The target, a PIN domain-containing protein from Thermoprotei, has this sequence: MASLTVIFVDTNILYHILHKTPRTEEALDLLEENPGDYVIDMVVHNEILYASTMHYLEHKLGIRGAYSARKWIKKHGYPKEVINAIKELFKRLNIRLLSSIYTEPELYDVLVQFRLLPSDAIIALTCKHYGINIILTFDEDFKRVPWLNVIP

The starting design, a 65-residue minibinder, has this one: KKKSLRKQLQFLQAFYIRSQEVGLDSDAYFKLAFELFDNDDLGDDITDEDFDEILEEAEEILRAQ

Predicted structure:
């Protein structure tokens, strides 16, 4: 009833759960060890869709690269298998999708001060604005963000 | 018996990998596979071999239609 811990889940955790990789077991262990109310933002949502779509097209169809992927999707439609898998992933994790929140000056300050790539800076600022202090990620760059506790 | 989150995510991964190999309607396969998985009574005793059997059963049912 009263789960009080909100945990932001980064793209790389979700990727290793959906796609079989050498880090799948580590990602599953992290989720089991750190139960909570899992959230993502628009950056993570866009990233997991894109990465999973590119993985699907490569492994099922031998299609590599964004140009070829765009041509295939234009001709055949978006692969429903990717959408269904991501929907089920979010359902099983009970993921809530948050709107990303930041201002232009905040983003530039975070990029410079914490030396992050833009997607990571947006994630960090979104966590700040929602009061989220815990992130599950394999990306050690988040350890430079003073308001985030990085798991592992 | 209710399955742990770990087993649910492991089945999802197995389903997603197999869905790339089958020539079935994606929505129908997705719905039937998870219906069979969720109604299965093994709980956490479910094994990787059981995942494959559930997925094969869903495929058999759809191909018989």
């Amino acid at each position: 009833m009263a789960s009080l811990t909100v945990i932001f889940v980064d793209t790389n955790i979700l990727y290793h759960i959906l796609h079989k990789t050498p880090r799948t077991e580590e990602a599953l262990d992290l989720l089991e060890e750190n139960p909570g109310d899992y959230v993502i933002d628009m950056v993570v949502h866009n990233e997991i869709l894109y990465a999973s779509t590119m993985h699907y097209l490569e492994h099922k169809l031998g299609i590599r690269g964004a140009y070829s992927a765009r041509k295939w999707i234009k001709k055949h439609g978006y692969p429903k298998e990717v959408i269904n898998a991501i929907k089920e992933l979010f359902k099983r994790l009970n993921i809530r999708l948050l709107s990303s929140i930041y201002t232009e000056p905040e983003l530039y300050d975070v990029l410079v001060q914490f030396r992050l790539l833009p997607s990571d800076a947006i994630i960090a600022l979104t966590c700040k604005h929602y009061g989220i202090n815990i992130i599950l990620t394999f990306d050690e760059d988040f350890k430079r963000v003073p308001w985030l506790n990085v798991i592992p | 018996k209710k399955k742990s989150l770990r087993k649910q995510l492991q089945f999802l991964q197995a389903f997603y990998i197999r869905s790339q190999e089958v020539g079935l309607d994606s929505d129908a396969y997705f719905k039937l596979a998870f219906e069979l998985f969720d109604n299965d009574d093994l709980g956490d005793d479910i094994t990787d071999e059981d995942f494959d059997e559930i997925l094969e059963e869903a495929e058999e049912i759809l191909r018989a239609q």

The site is mostly helical. The target's Ile17, Leu18, Leu28, Leu89 and Leu93 form a hydrophobic patch, bordered by its acidic Glu25, Asp29 and Glu32 and its basic Lys80 and Arg92. The binder meets this surface with its first two helices.

Nothing here is tested at the bench: all structures and effects on binding are a model's predictions. Every swap is in the binder, and each mutant is built from and compared with the incumbent, the best design so far.

Q: What happens with asparagine in place of Ser26 and glutamate in place of Phe37?

A: Computed binding goes down. Asn26 keeps serine's contacts with target Glu81 and Asn84 and also reaches target Lys80. Glu37 forms a salt bridge with target Arg92, which phenylalanine only grazed, but binder Asp38 loses its own bridge there. The new acid may simply compete with the old one.

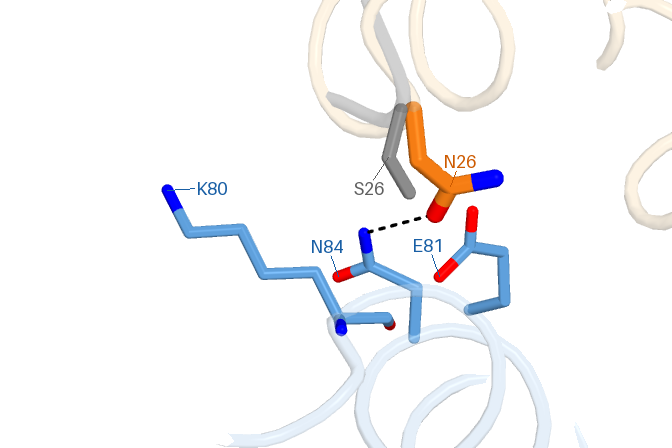
Asparagine (orange) in place of Ser26 (gray), with target Lys80, Glu81 and Asn84 (blue). Here and below, any dashes link polar atoms that lie close in one sampled model; some don't hold up in repeat predictions, and the text doesn't count them.

Q: How about glutamate in place of Arg6 and leucine in place of Gln10?

A: Predicted binding is far weaker. Arginine's salt bridges to target Glu25, Asp29 and Glu32 vanish, and Glu6 puts a negative charge near that same Glu32. Leu10 rests against target Leu28, while binder Gln13 loses its hydrogen bond to the backbone of target His19. Charge reversal is the likely cost, though it is not tested alone.

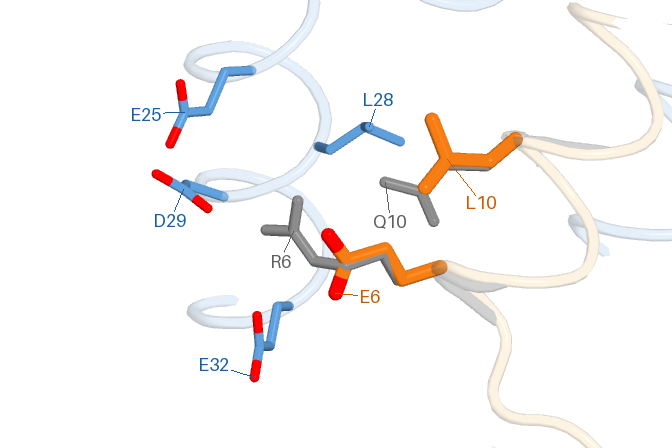
Glutamate in place of Arg6 and leucine in place of Gln10, with target Glu25, Leu28, Asp29 and Glu32.

Q: What follows from methionine in place of both Phe34 and Phe51?

A: Computed binding stays about level, so neither swap is kept. Met34 holds on to target Glu88 but gives up the ring's contact with target Arg92, and binder Ser26 loses its hydrogen bond to target Asn84. Position 51 makes no lasting target contact either way.

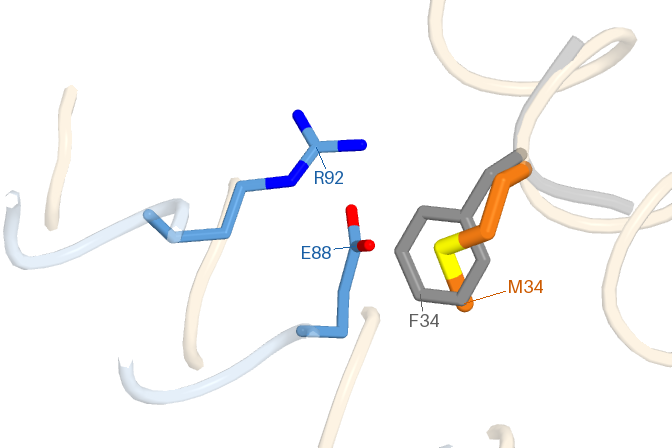
Methionine in place of Phe34, beside target Glu88 and Arg92.

Q: What about glutamate in place of Gln8, valine in place of both Leu12 and Ile17, and tryptophan in place of Phe34?

A: This mutant comes out far behind in the prediction. Glu8 trades a hydrogen bond to target Arg92 for a salt bridge, and Trp34 keeps phenylalanine's partners. However, Val12 no longer reaches target Leu18, Val17 leaves target Lys20, and binder Leu5 slips off target Arg92. Lost packing plausibly outweighs the new charge pair.

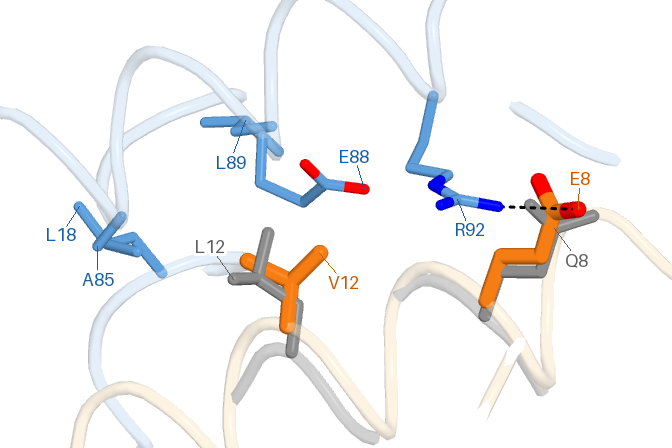
Valine in place of Leu12 and glutamate in place of Gln8, with target Leu18, Leu89 and Arg92.

Q: How does the design fare with tryptophan in place of Leu9 and glutamine in place of Asp27?

A: Computed binding drops sharply. The model cannot place this mutant reliably, so its contacts are unknown. Leu9 sits among target Ile17, Leu28 and Leu93, where tryptophan may be too bulky, and neutral glutamine cannot reproduce Asp27's salt bridge to target Lys80.

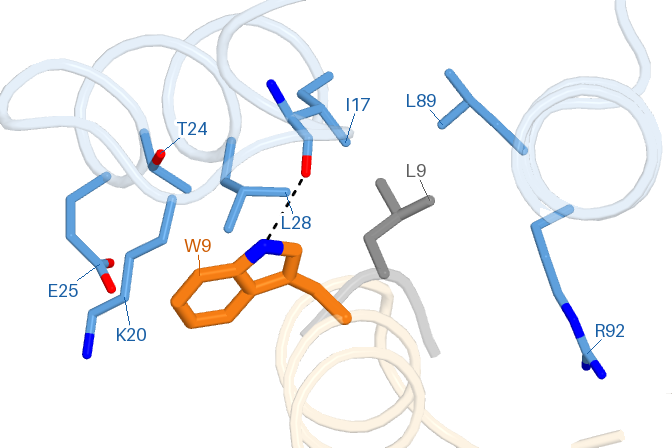
Tryptophan in place of Leu9, with target Ile17, Leu28 and Leu89.

Q: What comes of arginine in place of Leu5, valine in place of Leu9, methionine in place of Leu12 and leucine in place of Gln20?

A: The result is much weaker predicted binding, with no dependable bound arrangement. The original leucines cover the target's hydrophobic patch, and Gln20 touches target Tyr56. Adding charge and reshaping that leucine stripe probably spoils the fit, but no single swap can be blamed.

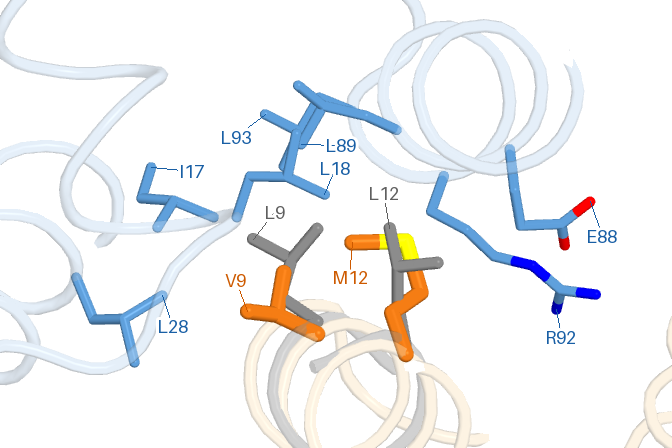
Valine in place of Leu9 and methionine in place of Leu12, with target Ile17, Leu18, Leu28 and Leu89.

Q: And methionine in place of both Ile17 and Phe34?

A: The prediction is essentially unchanged, and the starting design remains the incumbent. Met17 only brushes target Lys20, where isoleucine packed. Met34 again loses target Arg92, and binder Ser26 its hydrogen bond to target Asn84, suggesting that these contacts are dispensable.

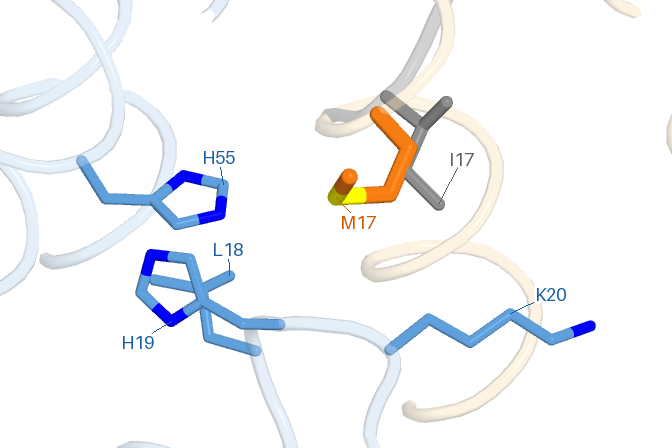
Methionine in place of binder Ile17, near target Leu18, His19, Lys20 and His55.

Q: What happens with tyrosine in place of Gln13 and lysine in place of Tyr16?

A: Computed binding goes down steeply. Tyr13 still touches target Lys20 but forfeits glutamine's hydrogen bonds to target Thr24 and the backbone of target Ile17 and His19. Lys16 gains a hydrogen bond to the backbone of target Leu18 while losing target Ala85. Glutamine's amide, which both donates and accepts hydrogen bonds, may be hard to replace here.

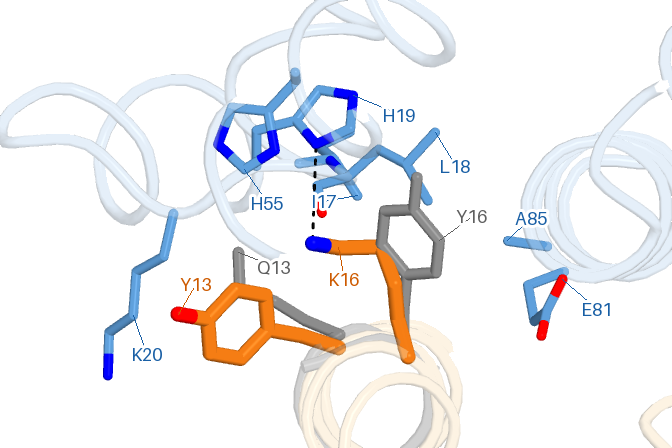
Lysine in place of Tyr16 and tyrosine in place of Gln13, with target Ile17, Leu18, His19 and Ala85.

Q: How about aspartate in place of Leu5 and threonine in place of Asp38?

A: The prediction puts this mutant far behind. Asp5 abandons leucine's packing against target Arg92 and Leu93, and Thr38 merely skims that arginine, with no salt bridge. Both swaps appear to loosen the same edge of the interface.

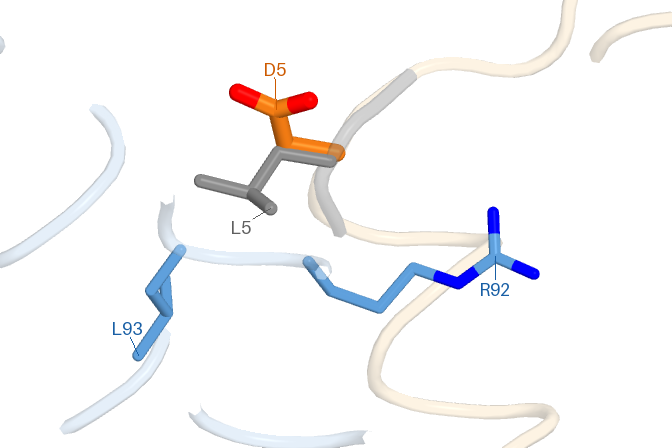
Aspartate in place of Leu5, with target Arg92 and Leu93.

Q: What about tryptophan in place of Leu5, methionine in place of Gln8, tyrosine in place of Gln20 and threonine in place of Ser26?

A: Predicted binding is much weaker, and the binder's position becomes uncertain. Methionine cannot supply Gln8's hydrogen bond to target Arg92. The larger side chains at 5, 20 and 26 might also crowd target Leu93, Tyr56 and Glu81, respectively.

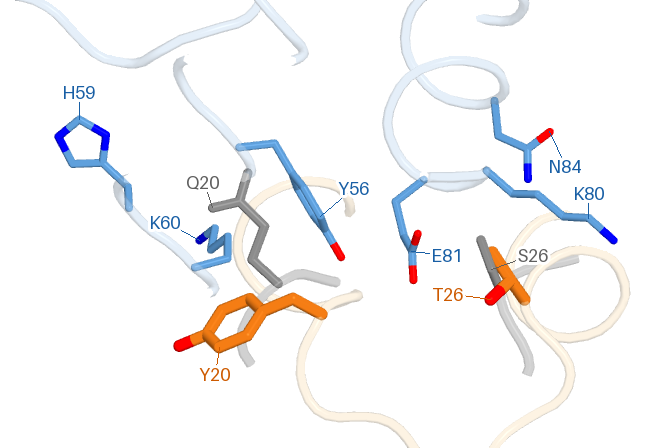
Threonine in place of Ser26 and tyrosine in place of Gln20, with target Tyr56, Glu81 and Asn84.

Q: What follows from serine in place of Gln8, isoleucine in place of Leu9, arginine in place of Ser19 and tyrosine in place of Phe34?

A: Computed binding falls a long way, leaving no trustworthy complex to inspect. Serine may be too short to reach target Arg92 as Gln8 does, and isoleucine, branched nearer the backbone, may fit poorly where leucine sits. Ser19 scarcely meets the target, and the roles of Arg19 and Tyr34 are unclear.

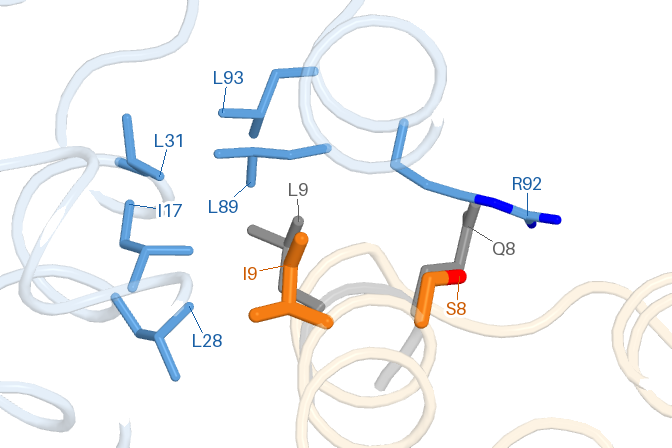
Isoleucine in place of Leu9 and serine in place of Gln8, with target Ile17, Leu28 and Arg92.

Q: How does the design fare with histidine in place of Arg6, methionine in place of Leu9, glutamine in place of Phe30 and tryptophan in place of Asp38?

A: It comes out far behind in the prediction, without a reliable placement. The swaps remove the charges that pair with the target's acidic cluster and its Arg92, along with the ring lying against target Asn84 and Glu88. These losses could add up, whatever Met9 contributes.

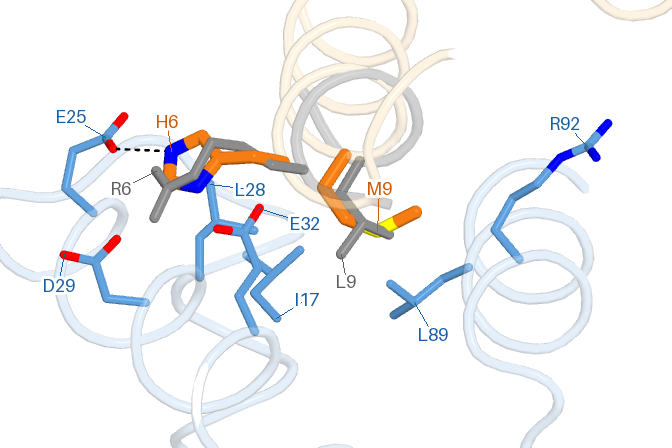
Histidine in place of Arg6 and methionine in place of Leu9, with target Glu25, Leu28, Asp29 and Glu32.

Q: What comes of leucine in place of Phe15 and methionine in place of Ile17?

A: Computed binding goes up, and this mutant becomes the incumbent. Neither new side chain contacts the target steadily, so isoleucine's packing against target Lys20 is lost. Elsewhere, binder Tyr16 gains target Glu81 and Val82, and binder Phe30 shifts from target Glu88 to Ala85. The pair may act indirectly, letting those rings settle against the target helix.

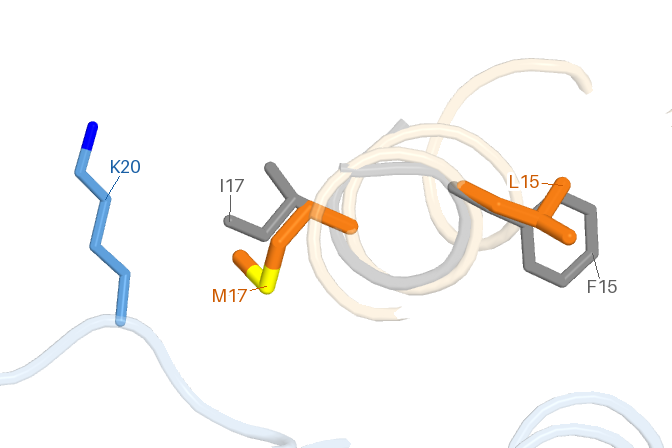
Methionine in place of binder Ile17 and leucine in place of Phe15, with target Lys20.

Q: What about serine in place of Lys1, lysine in place of both Ala14 and Leu42, and methionine in place of Phe34?

A: Predicted binding is stronger, and all four swaps join the incumbent. Met34 touches target Glu88 and Arg92 just as phenylalanine did, while the other positions have no steady target contact before or after. The contacts do not explain the gain, and earlier mutants carrying Met34 only draw level.

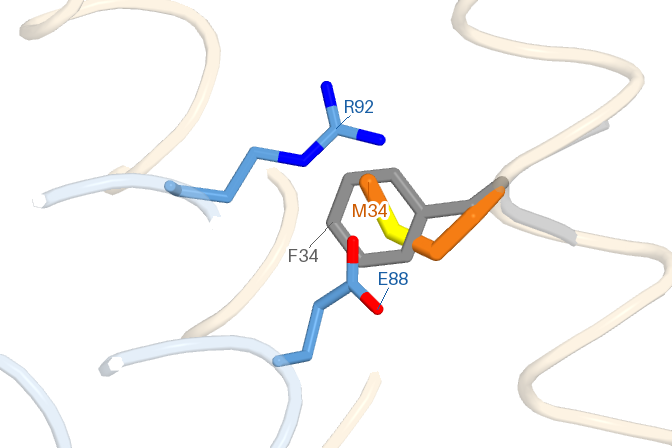
Methionine in place of Phe34, with target Glu88 and Arg92.

Q: What happens with phenylalanine in place of Leu9, tryptophan in place of Leu12, histidine in place of Tyr16 and leucine in place of Met17?

A: Computed binding plunges, and the model finds no convincing fit. Large rings may overfill the space where the leucines meet target Ile17, Leu18, Leu28 and Leu89. Histidine may also cover target Val82 and Ala85 less well than tyrosine.

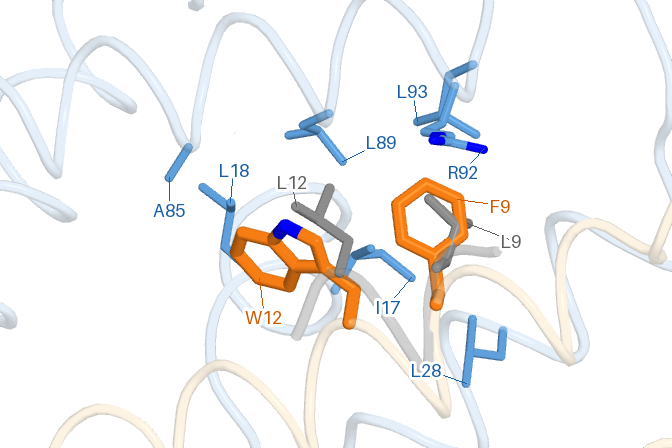
Phenylalanine in place of Leu9 and tryptophan in place of Leu12, with target Ile17, Leu18, Leu28 and Leu89.

Q: How about methionine in place of Leu12 and tryptophan in place of Gln13?

A: This pair comes out behind in the prediction. Met12 keeps target Glu88 and Leu89 but loses target Leu18. Trp13 lies against that leucine and target Lys20, yet lacks glutamine's hydrogen bonds to target Thr24 and the backbone of target Ile17. Bulk seems a poor substitute for those bonds.

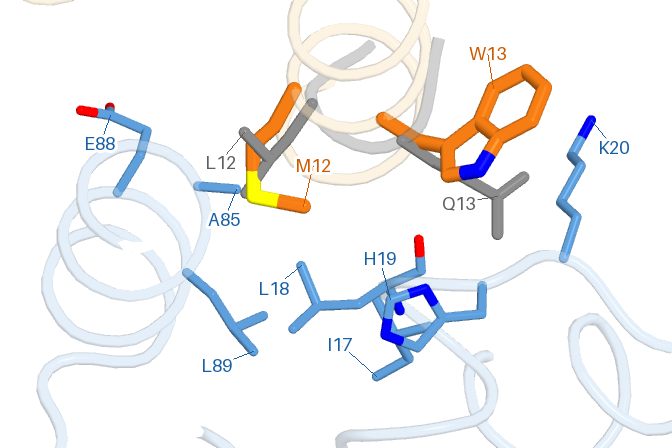
Tryptophan in place of Gln13 and methionine in place of Leu12, with target Ile17, Leu18, Lys20 and Leu89.

Q: What follows from lysine in place of Leu9, glutamate in place of both Ser26 and Met34, and histidine in place of Phe30?

A: Predicted binding is far weaker, and how the mutant would sit is unresolved. In the incumbent's arrangement, Lys9 would bring a charge against target Ile17 and Leu28, while Glu26 and Glu34 would face target Glu81 and Glu88, inviting repulsion. His30 would offer target Ala85 a more polar ring. Any of these could contribute.

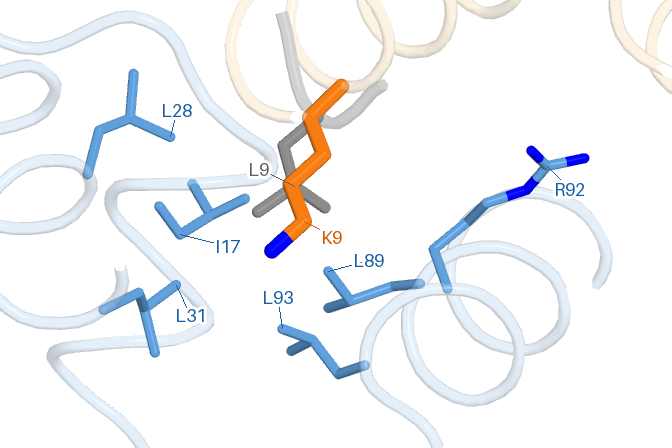
Lysine in place of Leu9, overlaid on the incumbent's pose, with target Ile17, Leu28, Leu89 and Leu93.

The best design overall carries serine in place of Lys1, lysine in place of Ala14 and Leu42, leucine in place of Phe15, and methionine in place of Ile17 and Phe34. It comes out far ahead of the start in the prediction, with a confidently modelled interface.

Its sequence is: SKKSLRKQLQFLQKLYMRSQEVGLDSDAYFKLAMELFDNDDKGDDITDEDFDEILEEAEEILRAQ

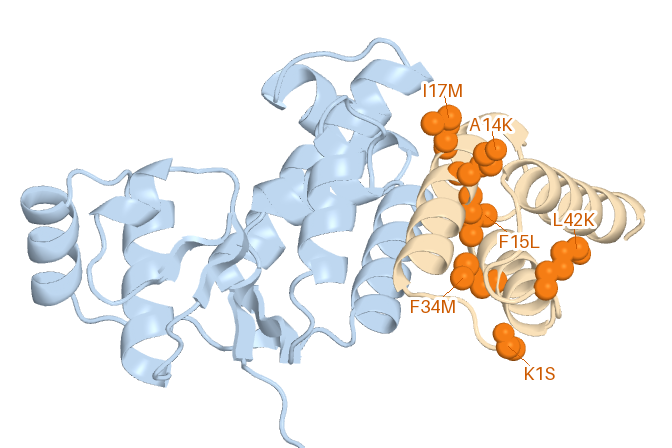
The whole final complex, with the target pale blue, the binder pale orange and side chains that differ from the start as orange spheres.

Against this target, the predictions favor a first helix with leucines at binder positions 5, 9 and 12 over the hydrophobic patch. Around them, Arg6 supplies a positive charge for the target's acidic cluster, Gln8 an amide for target Arg92, Gln13 an amide for target Thr24 and the nearby backbone, and Tyr16 a ring for target Leu18, Val82 and Ala85.

On the second helix, they favor small, polar Ser26 and acidic Asp27 by target Lys80 and Asn84, aromatic Phe30 by target Ala85, and acidic Asp38 by target Arg92. Binder position 34 accepts methionine or phenylalanine.

Because the swaps come in groups, each preference is an inference. The predictions argue against charges or large rings in the leucine stripe, acids facing target acids, and aromatics at position 13. They favor keeping the central contacts intact and varying the positions around them.